# Fitting a minibinder to a PqqD family protein

The surface this binder covers is a patch of beta strands, with an acidic turn on one side and a loop bearing a phenylalanine on the other. It belongs to a PqqD family protein from an unclassified Sphingobacterium. The 91-residue binder meets it mainly with helices 1 and 3.

Target sequence: MKIRSELTLRKIGDDYLIVEPDQGMVDFSRVFSLNHTAAYLFTQLQGKEFEMESAQMLLKERYGITEDVADRDSKTIIGLFRKENLLYP

Starting binder: MSREEKRKEKFKRLFKLFLFLKKIYERMKKKSGKKNESADKFVEKMDEEANDLMVIFLEKFEEGEEEAMEIIKKQFQQLLERFFDFLEENN

A model of the two together, with the target as the first chain:
């Protein structure tokens, strides 16, 4: 799996927004909001080929959560990335 | 949905994002507890520009001026870019 390299994450206050480029500008009509945990995974995984285990390990290390919680949360977040077309096909 | 209606709907999404950025600014103000008159004036100017572009867009929509609508859409996106940059600087 790989996150689309052209997407940018913008942090504004406590909000995280994924923006997509359009002809040298940002296409703000296609903005998607991420929570803090999803934004963390996005920043760590973008630019890399990764497997689900990589996302799970990142959550465990960052938040000190159990393996079951990390597995569930990573699957939810990566599923969200797929649903919103943030990953390459 | 017609091509014109899709174009209008896309602009509505841009304007909704603008309103969302204003809400973010208000949350940032509450959290900081500080008054910043120059920042308030910047956001007020952004609001005036956004509403002006909305009015012009709707006029061109009623006139069927597709090229003009595209130009206004790009101007609105540039306004959003400036607002994003402003909010990130004042984070």
């Amino acid at each position: 799996m790989k996150i689309r390299s052209e997407l940018t994450l913008r942090k504004i206050g406590d909000d995280y927004l994924i923006v997509e480029p359009d002809q040298g500008m940002v296409d703000f009509s296609r903005v998607f909001s991420l929570n803090h945990t999803a934004a963390y995974l996005f920043t760590q995984l973008q630019g890399k080929e990764f497997e689900m285990e990589s996302a799970q390990m990142l959550l465990k290390e960052r938040y000190g959560i159990t393996e079951d919680v990390a597995d569930r949360d990573s699957k939810t977040i990566i599923g969200l990335f797929r649903k919103e077309n943030l990953l390459y096909p | 949905m017609s091509r014109e209606e899709k174009r209008k709907e896309k602009f509505k999404r841009l304007f909704k994002l603008f309103l969302f950025l204003k809400k973010i600014y208000e949350r940032m103000k509450k959290k900081s507890g500080k008054k910043n008159e120059s920042a308030d004036k910047f956001v007020e100017k952004m609001d005036e520009e956004a509403n002006d572009l909305m009015v012009i867009f709707l006029e061109k929509f009623e006139e069927g001026e597709e090229e003009a609508m595209e130009i206004i859409k790009k101007q609105f996106q540039q306004l959003l870019e400036r607002f994003f940059d402003f909010l990130e600087e004042n984070n």

Every structure and binding change here is a computational prediction, not an observation. Each variant is built on the current lead, the best design so far, and compared with it.

## Helix 1 and the target's loops

Q: How would serine in place of Arg13, with tyrosine in place of Arg27, change the binder's engagement with the target?

A: It is predicted to weaken engagement. The binder's Arg13 rests against target Ser29, and its Arg27 forms a salt bridge with target Asp15. Serine is much shorter and tyrosine is uncharged, so either could be responsible. The variant cannot be placed reliably on the target.

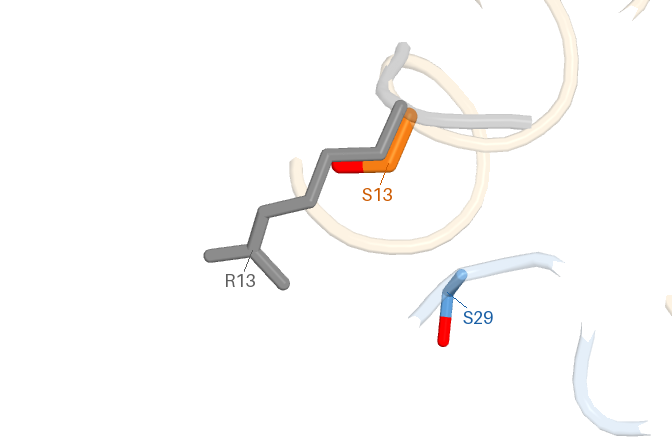
Serine in place of binder Arg13 near target Ser29, with the old side chain gray, the new one orange and target residues blue. These views use one predicted model apiece and draw its polar contacts as dashes; the text follows the consensus of the predictions, so the two can differ.

Q: Is arginine in place of Lys31 affinity-enhancing, affinity-reducing or affinity-neutral?

A: Roughly neutral, as modelled. Arginine keeps lysine's salt bridge to target Asp14 and also lies against that residue. Either positive side chain seems to serve, and the lead stays.

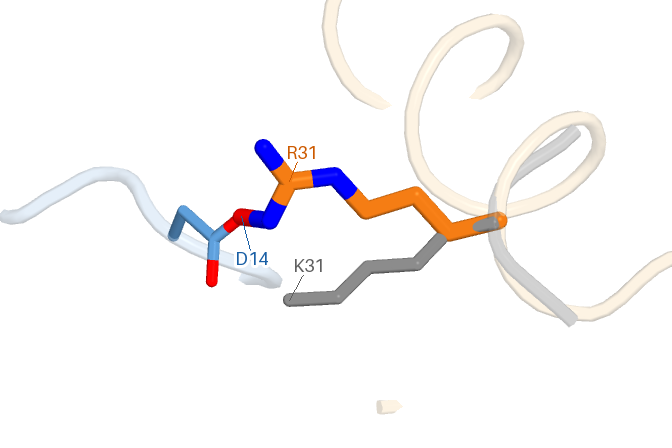
Arginine in place of binder Lys31, with target Asp14.

Q: What binding outcome is expected from histidine in place of Leu14 and tyrosine in place of Leu17?

A: Likely impaired relative to the lead. Both binder leucines touch target Phe28, with Leu14 also reaching Ser29 and Leu17 reaching Val31. No dependable complex emerges, perhaps because rigid, partly polar rings fit this greasy spot poorly.

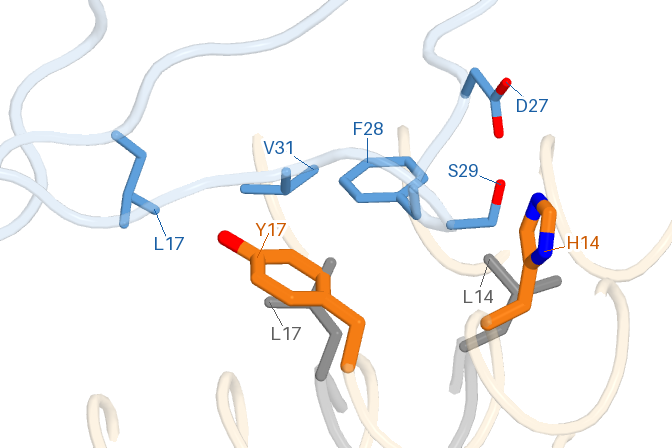
Histidine and tyrosine in place of binder Leu14 and Leu17, near target Phe28, Ser29 and Val31.

## Helix 3 and the target's strands

Q: Gain, loss or no change from glycine in place of Glu81?

A: A predicted gain, and this variant becomes the lead. Glutamate lies against target Phe28, whereas glycine hardly reaches it. Elsewhere, binder Phe20 gains contact with target Ser33, and binder Asp85 loses its salt bridge to target Arg10. Removing a charge beside the aromatic ring may help the binder settle, though the contacts alone do not explain the gain.

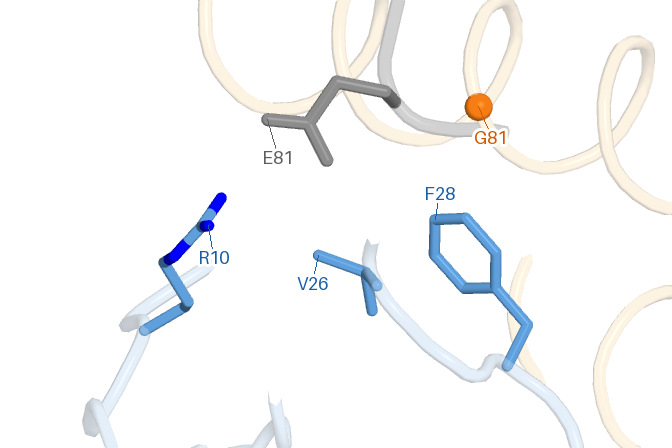
Glycine in place of binder Glu81, with target Arg10, Val26 and Phe28.

Q: What happens to engagement with leucine in place of Arg13 and glutamine in place of Asn91?

A: It weakens in the model. In the current lead, Arg13 hydrogen-bonds to the backbone of target Ser29, while leucine can only lean against that residue. At the binder's tip, glutamine keeps asparagine's hydrogen bonds to the backbone of target Lys11 and Gly13 but loses contact with Ile12. Either loss could matter.

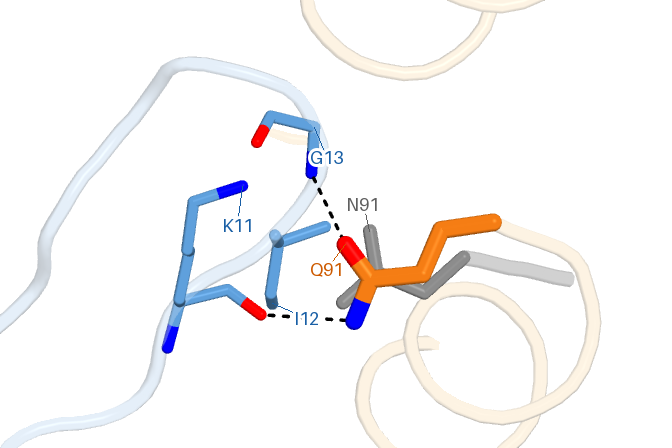
Glutamine in place of binder Asn91, with target Lys11, Ile12 and Gly13.

Q: How would you categorise methionine in place of Phe20, with aspartate in place of Glu88?

A: About affinity-neutral by prediction, so neither edit is kept. Methionine still touches target Leu17 but lets go of Ser33. The shorter aspartate holds the salt bridge to target Arg10 but no longer reaches Ile12. Binder Ile24 picks up target Leu17, possibly compensating.

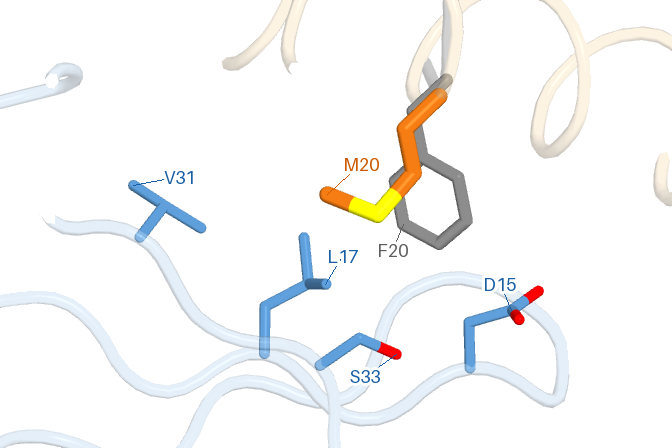
Methionine in place of binder Phe20, near target Leu17 and Ser33.

## The polar rim

Q: Relative to the lead, what is expected of methionine in place of Arg13?

A: Binding is likely impaired. Methionine only grazes target Ser29, and binder Phe20 loses target Ser33. Although long and flexible, methionine cannot donate arginine's hydrogen bond to the Ser29 backbone, which suggests that this bond matters.

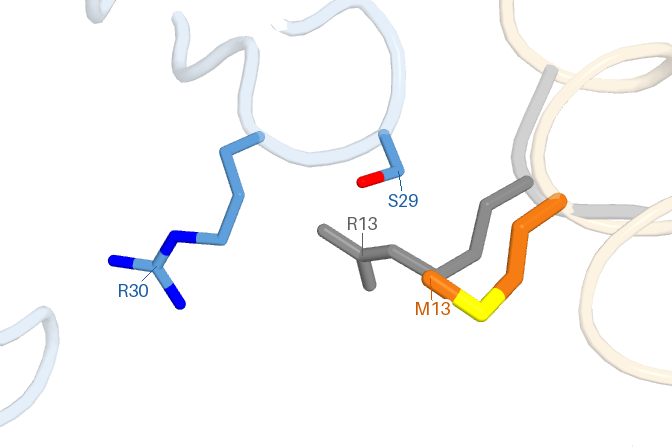
Methionine in place of binder Arg13, with target Ser29 and Arg30.

Q: Do glutamine in place of Lys10 and leucine in place of Gln77 bring a gain, a loss or no change?

A: Essentially no computed change, and the lead stands. Binder position 10 largely withdraws from target Ser29. Leucine gives up Gln77's hydrogen bond to the backbone of target Phe28 and just brushes that residue, while binder Phe84 loses target Leu17. These contacts appear dispensable here.

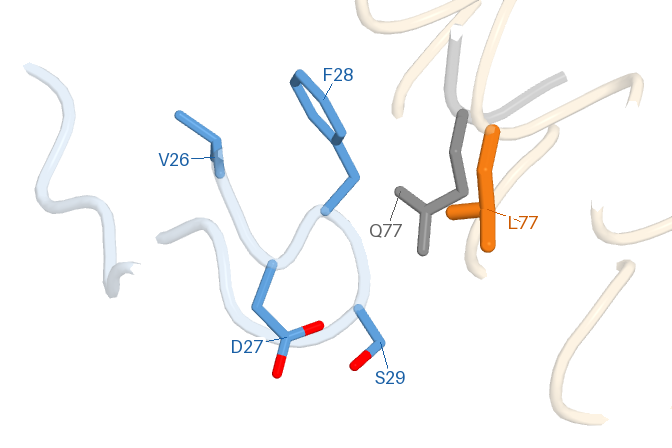
Leucine in place of binder Gln77, beside target Val26 through Ser29.

Q: How would histidine in place of Arg27 affect engagement?

A: It is expected to weaken it. The salt bridge to target Asp15 disappears, and histidine finds no lasting partner on the target. Binder Phe20 also slips off target Ser33. Shorter and mostly uncharged, histidine probably lacks both the reach and the attraction that arginine supplies.

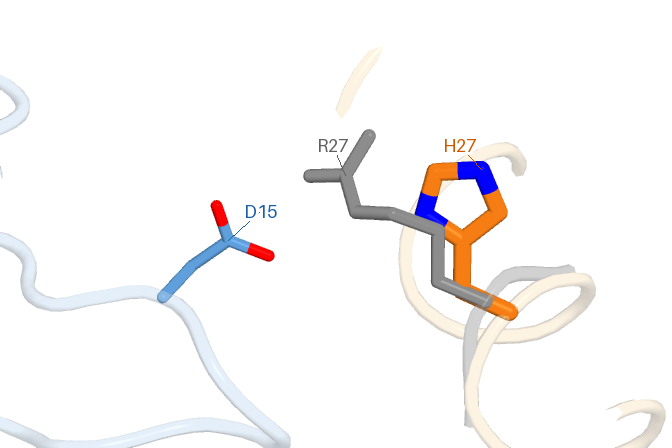
Histidine in place of binder Arg27, with target Asp15.

## Around the target's Phe28

Q: Does phenylalanine in place of Leu80 enhance affinity, reduce it or leave it alone?

A: It reduces predicted affinity. The binder's leucine sits against target Phe28, and with phenylalanine the model finds no trustworthy arrangement. Two aromatic rings can pair well, but there may be too little room here.

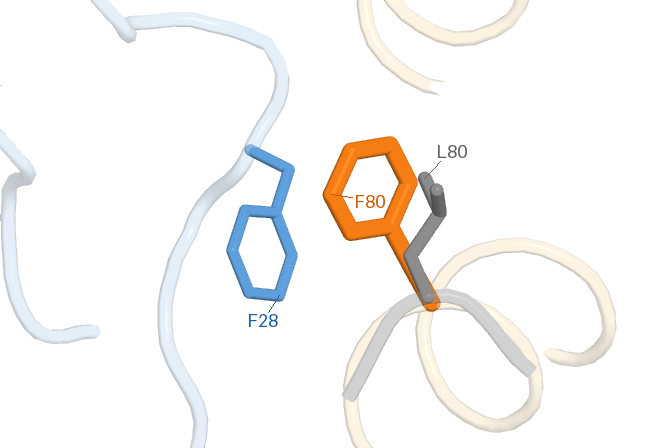
Phenylalanine in place of binder Leu80, with target Phe28.

Q: What is the expected outcome of tryptophan in place of Leu14?

A: Likely poorer binding than the lead's. Tryptophan touches target Phe28 and Ser29 just as leucine does, and binder Gln77 gains packing against Phe28. The contacts do not account for the decline, though the large ring may strain the fit.

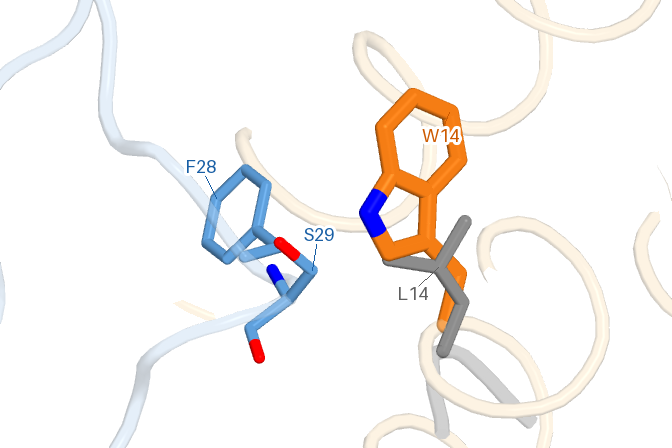
Tryptophan in place of binder Leu14, with target Phe28 and Ser29.

## The target's acidic turn

Q: Gain, loss or no change with histidine in place of Lys31 and tyrosine in place of Asn91?

A: A large predicted loss. The pair removes the positive charge facing target Asp14, along with the amide at the position that bonds to the backbone of target Lys11 and Gly13. With no credible bound structure, the blame cannot be divided.

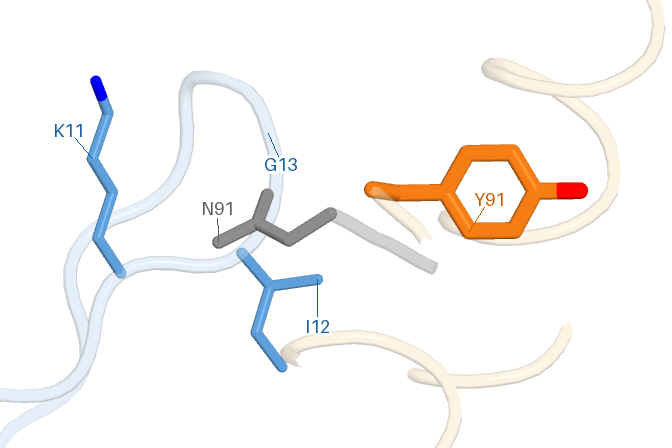
Tyrosine in place of binder Asn91, with target Lys11, Ile12 and Gly13.

Q: How does engagement respond to glutamate in place of Arg27 and valine in place of Gly81?

A: It weakens sharply in the prediction, and the binder's placement becomes uncertain. Glutamate swaps the salt bridge with target Asp15 for likely repulsion. Valine adds branched bulk near target Phe28, where glycine leaves space. Both could contribute.

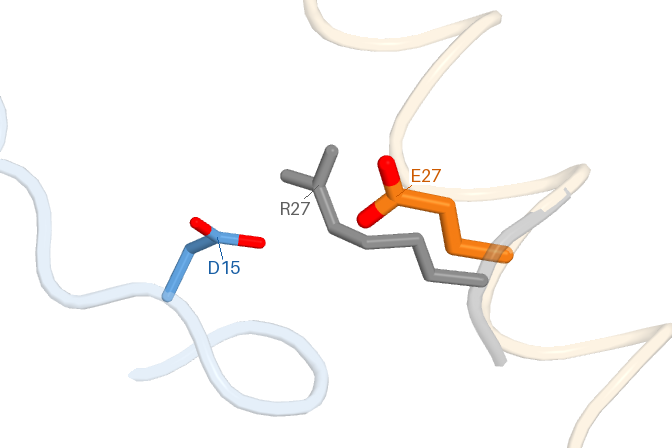
Glutamate in place of binder Arg27, with target Asp15.

Q: In which affinity category do tyrosine in place of Ile24 and valine in place of Gln77 fall?

A: Strongly affinity-reducing, as computed. Binder Ile24 nestles against target Ile12 and Asp15, where tyrosine may be too large. Valine cannot make Gln77's hydrogen bond to the backbone of target Phe28. No reliable structure shows which matters more.

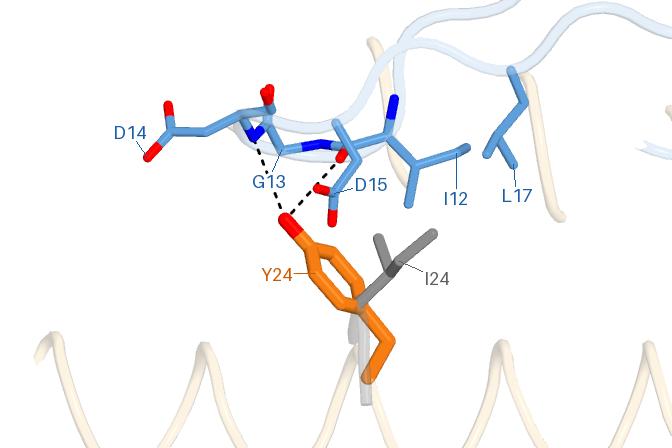
Tyrosine in place of binder Ile24, near target Ile12, Asp15 and Leu17.

Q: What is expected from tyrosine in place of Ile24 on its own?

A: Binding is likely much impaired, again without a convincing complex. This edit therefore suffices for a loss like the previous one. The space beside target Ile12 and Asp15 seems to need a compact side chain.

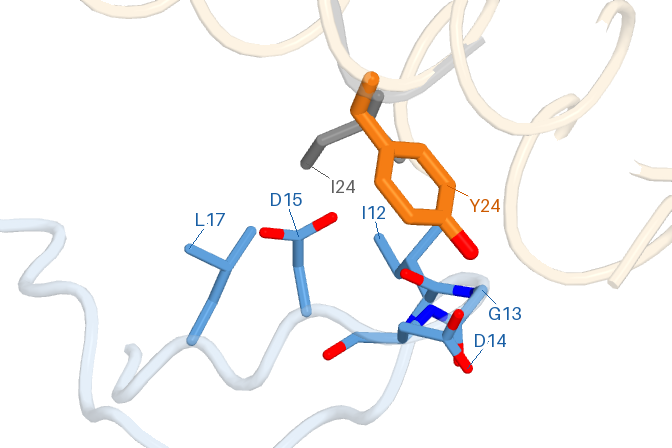
Tyrosine in place of binder Ile24, laid onto the lead's pose near target Ile12, Asp15 and Leu17.

## Across the target's strands and loop

Q: Is there a gain, a loss or no change from threonine in place of Leu17 and glutamine in place of Asn91?

A: A large predicted gain, and both edits join Gly81 in the new lead. Threonine keeps leucine's contacts with target Phe28 and Val31 and adds a hydrogen bond to the Phe28 backbone. Glutamine preserves the bonds to target Lys11 and Gly13 and, this time, the contact with Ile12. Binder Arg13 also settles against target Ser29, and binder Ile24 against target Leu17. Threonine's new bond is a plausible cause, but neither edit is tested alone.

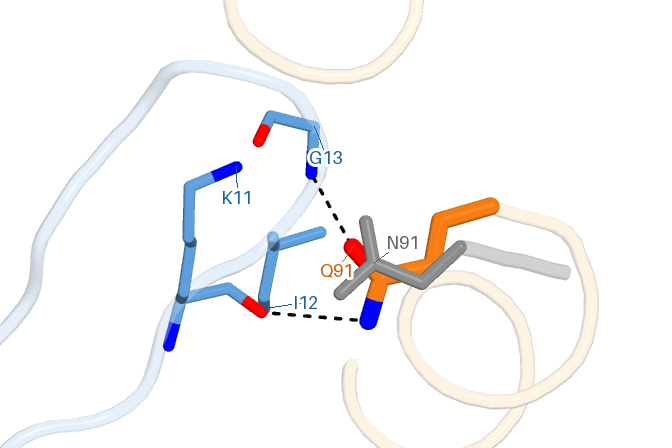
Glutamine in place of binder Asn91, beside target Lys11, Ile12 and Gly13.

Q: How would leucine in place of Phe20 and aspartate in place of Lys74 change engagement?

A: They strengthen modelled engagement, and both are carried forward. Leucine stays against target Ser33 but gives up target Leu17. Binder position 74 has no persistent target contact before or after. The contacts leave this gain unexplained, and neither edit can take sole credit.

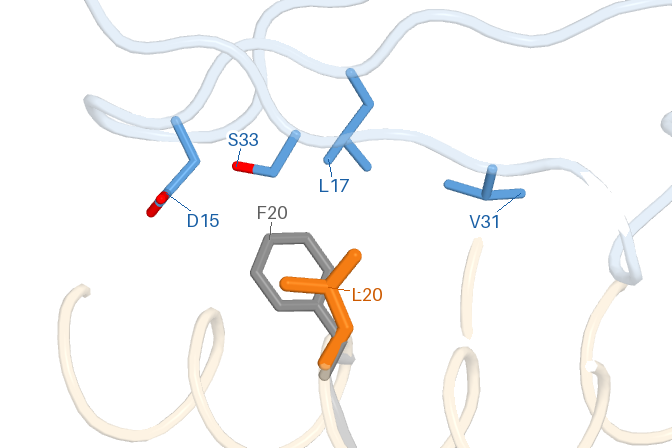
Leucine in place of binder Phe20, near target Leu17, Val31 and Ser33.

Q: How does serine in place of Leu87 rate for affinity?

A: About neutral in the model, so the lead keeps leucine. Serine still touches target Ile12, and binder Met28 gains contact with target Ile12 and Gly13, perhaps making up for the lost bulk.

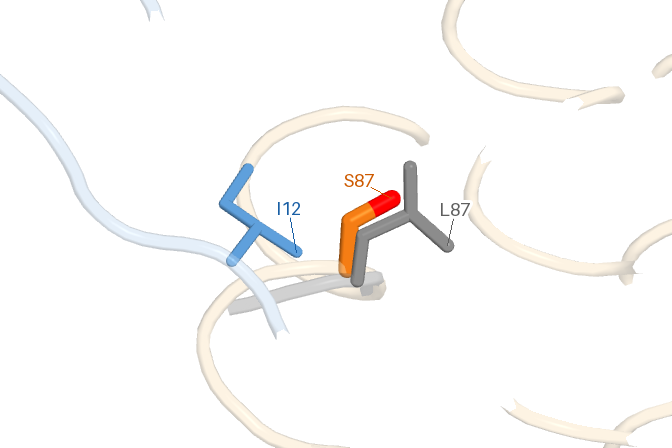
Serine in place of binder Leu87, with target Ile12.

Q: What binding outcome is expected from glutamate in place of Lys10 and tryptophan in place of Arg13?

A: Likely impaired relative to the lead. Both new side chains only skim target Ser29, tryptophan also brushing Phe28, and Arg13's backbone hydrogen bond is gone. Binder Gln77 gains a hydrogen bond to target Asp27, apparently too little to compensate. The result fits the other Arg13 replacements, though the charge reversal may contribute.

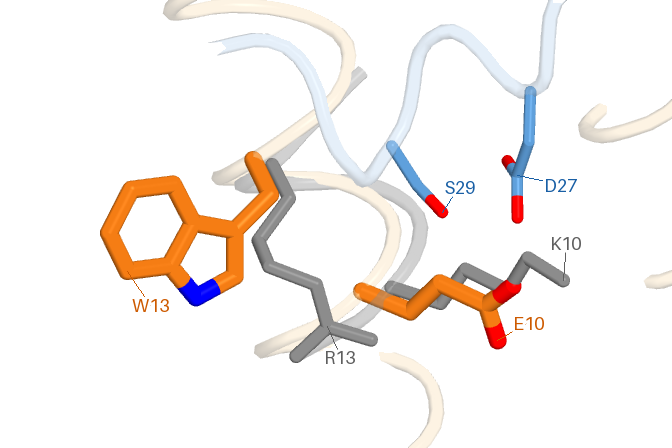
Glutamate and tryptophan in place of binder Lys10 and Arg13, with target Asp27 and Ser29.

## What this target wants

The best design carries Thr17, Leu20, Asp74, Gly81 and Gln91, and is predicted to bind far better than the start, with a confidently modelled interface.

Final binder: MSREEKRKEKFKRLFKTFLLLKKIYERMKKKSGKKNESADKFVEKMDEEANDLMVIFLEKFEEGEEEAMEIIKDQFQQLLGRFFDFLEENQ

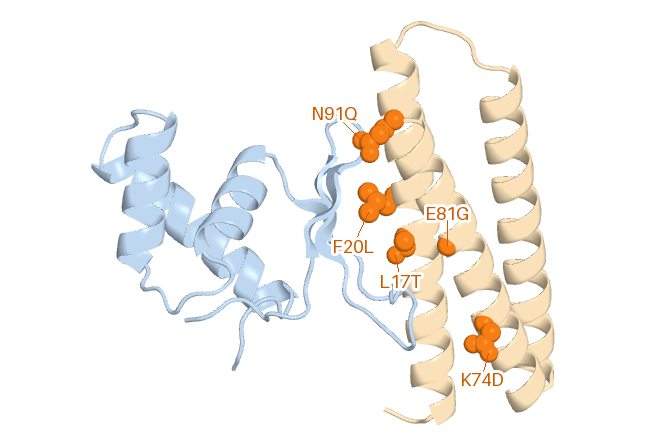
The final complex, with the target pale blue, the binder pale orange and side chains that differ from the start as orange spheres.

Around target Phe28, the predictions favor modest binder side chains: leucine at 14 and 80, glycine at 81, and threonine at 17, which both packs and bonds to the backbone. Over the target's strands, they favor a compact Ile24, with Phe84 and Leu20 also in contact in the best design.

At the edges, the predictions favor positive charges at binder positions 27 and 31, facing target Asp15 and Asp14, and an acid at 88, facing target Arg10. Binder Arg13 bonds to the target's Ser29 backbone, and an amide at 91 to that of Lys11 and Gly13. Binder positions 10, 77 and 87 appear more forgiving.

The changes to avoid, by these predictions, are aromatic rings at binder positions 14, 24 and 80, and the loss of arginine at 13 or 27.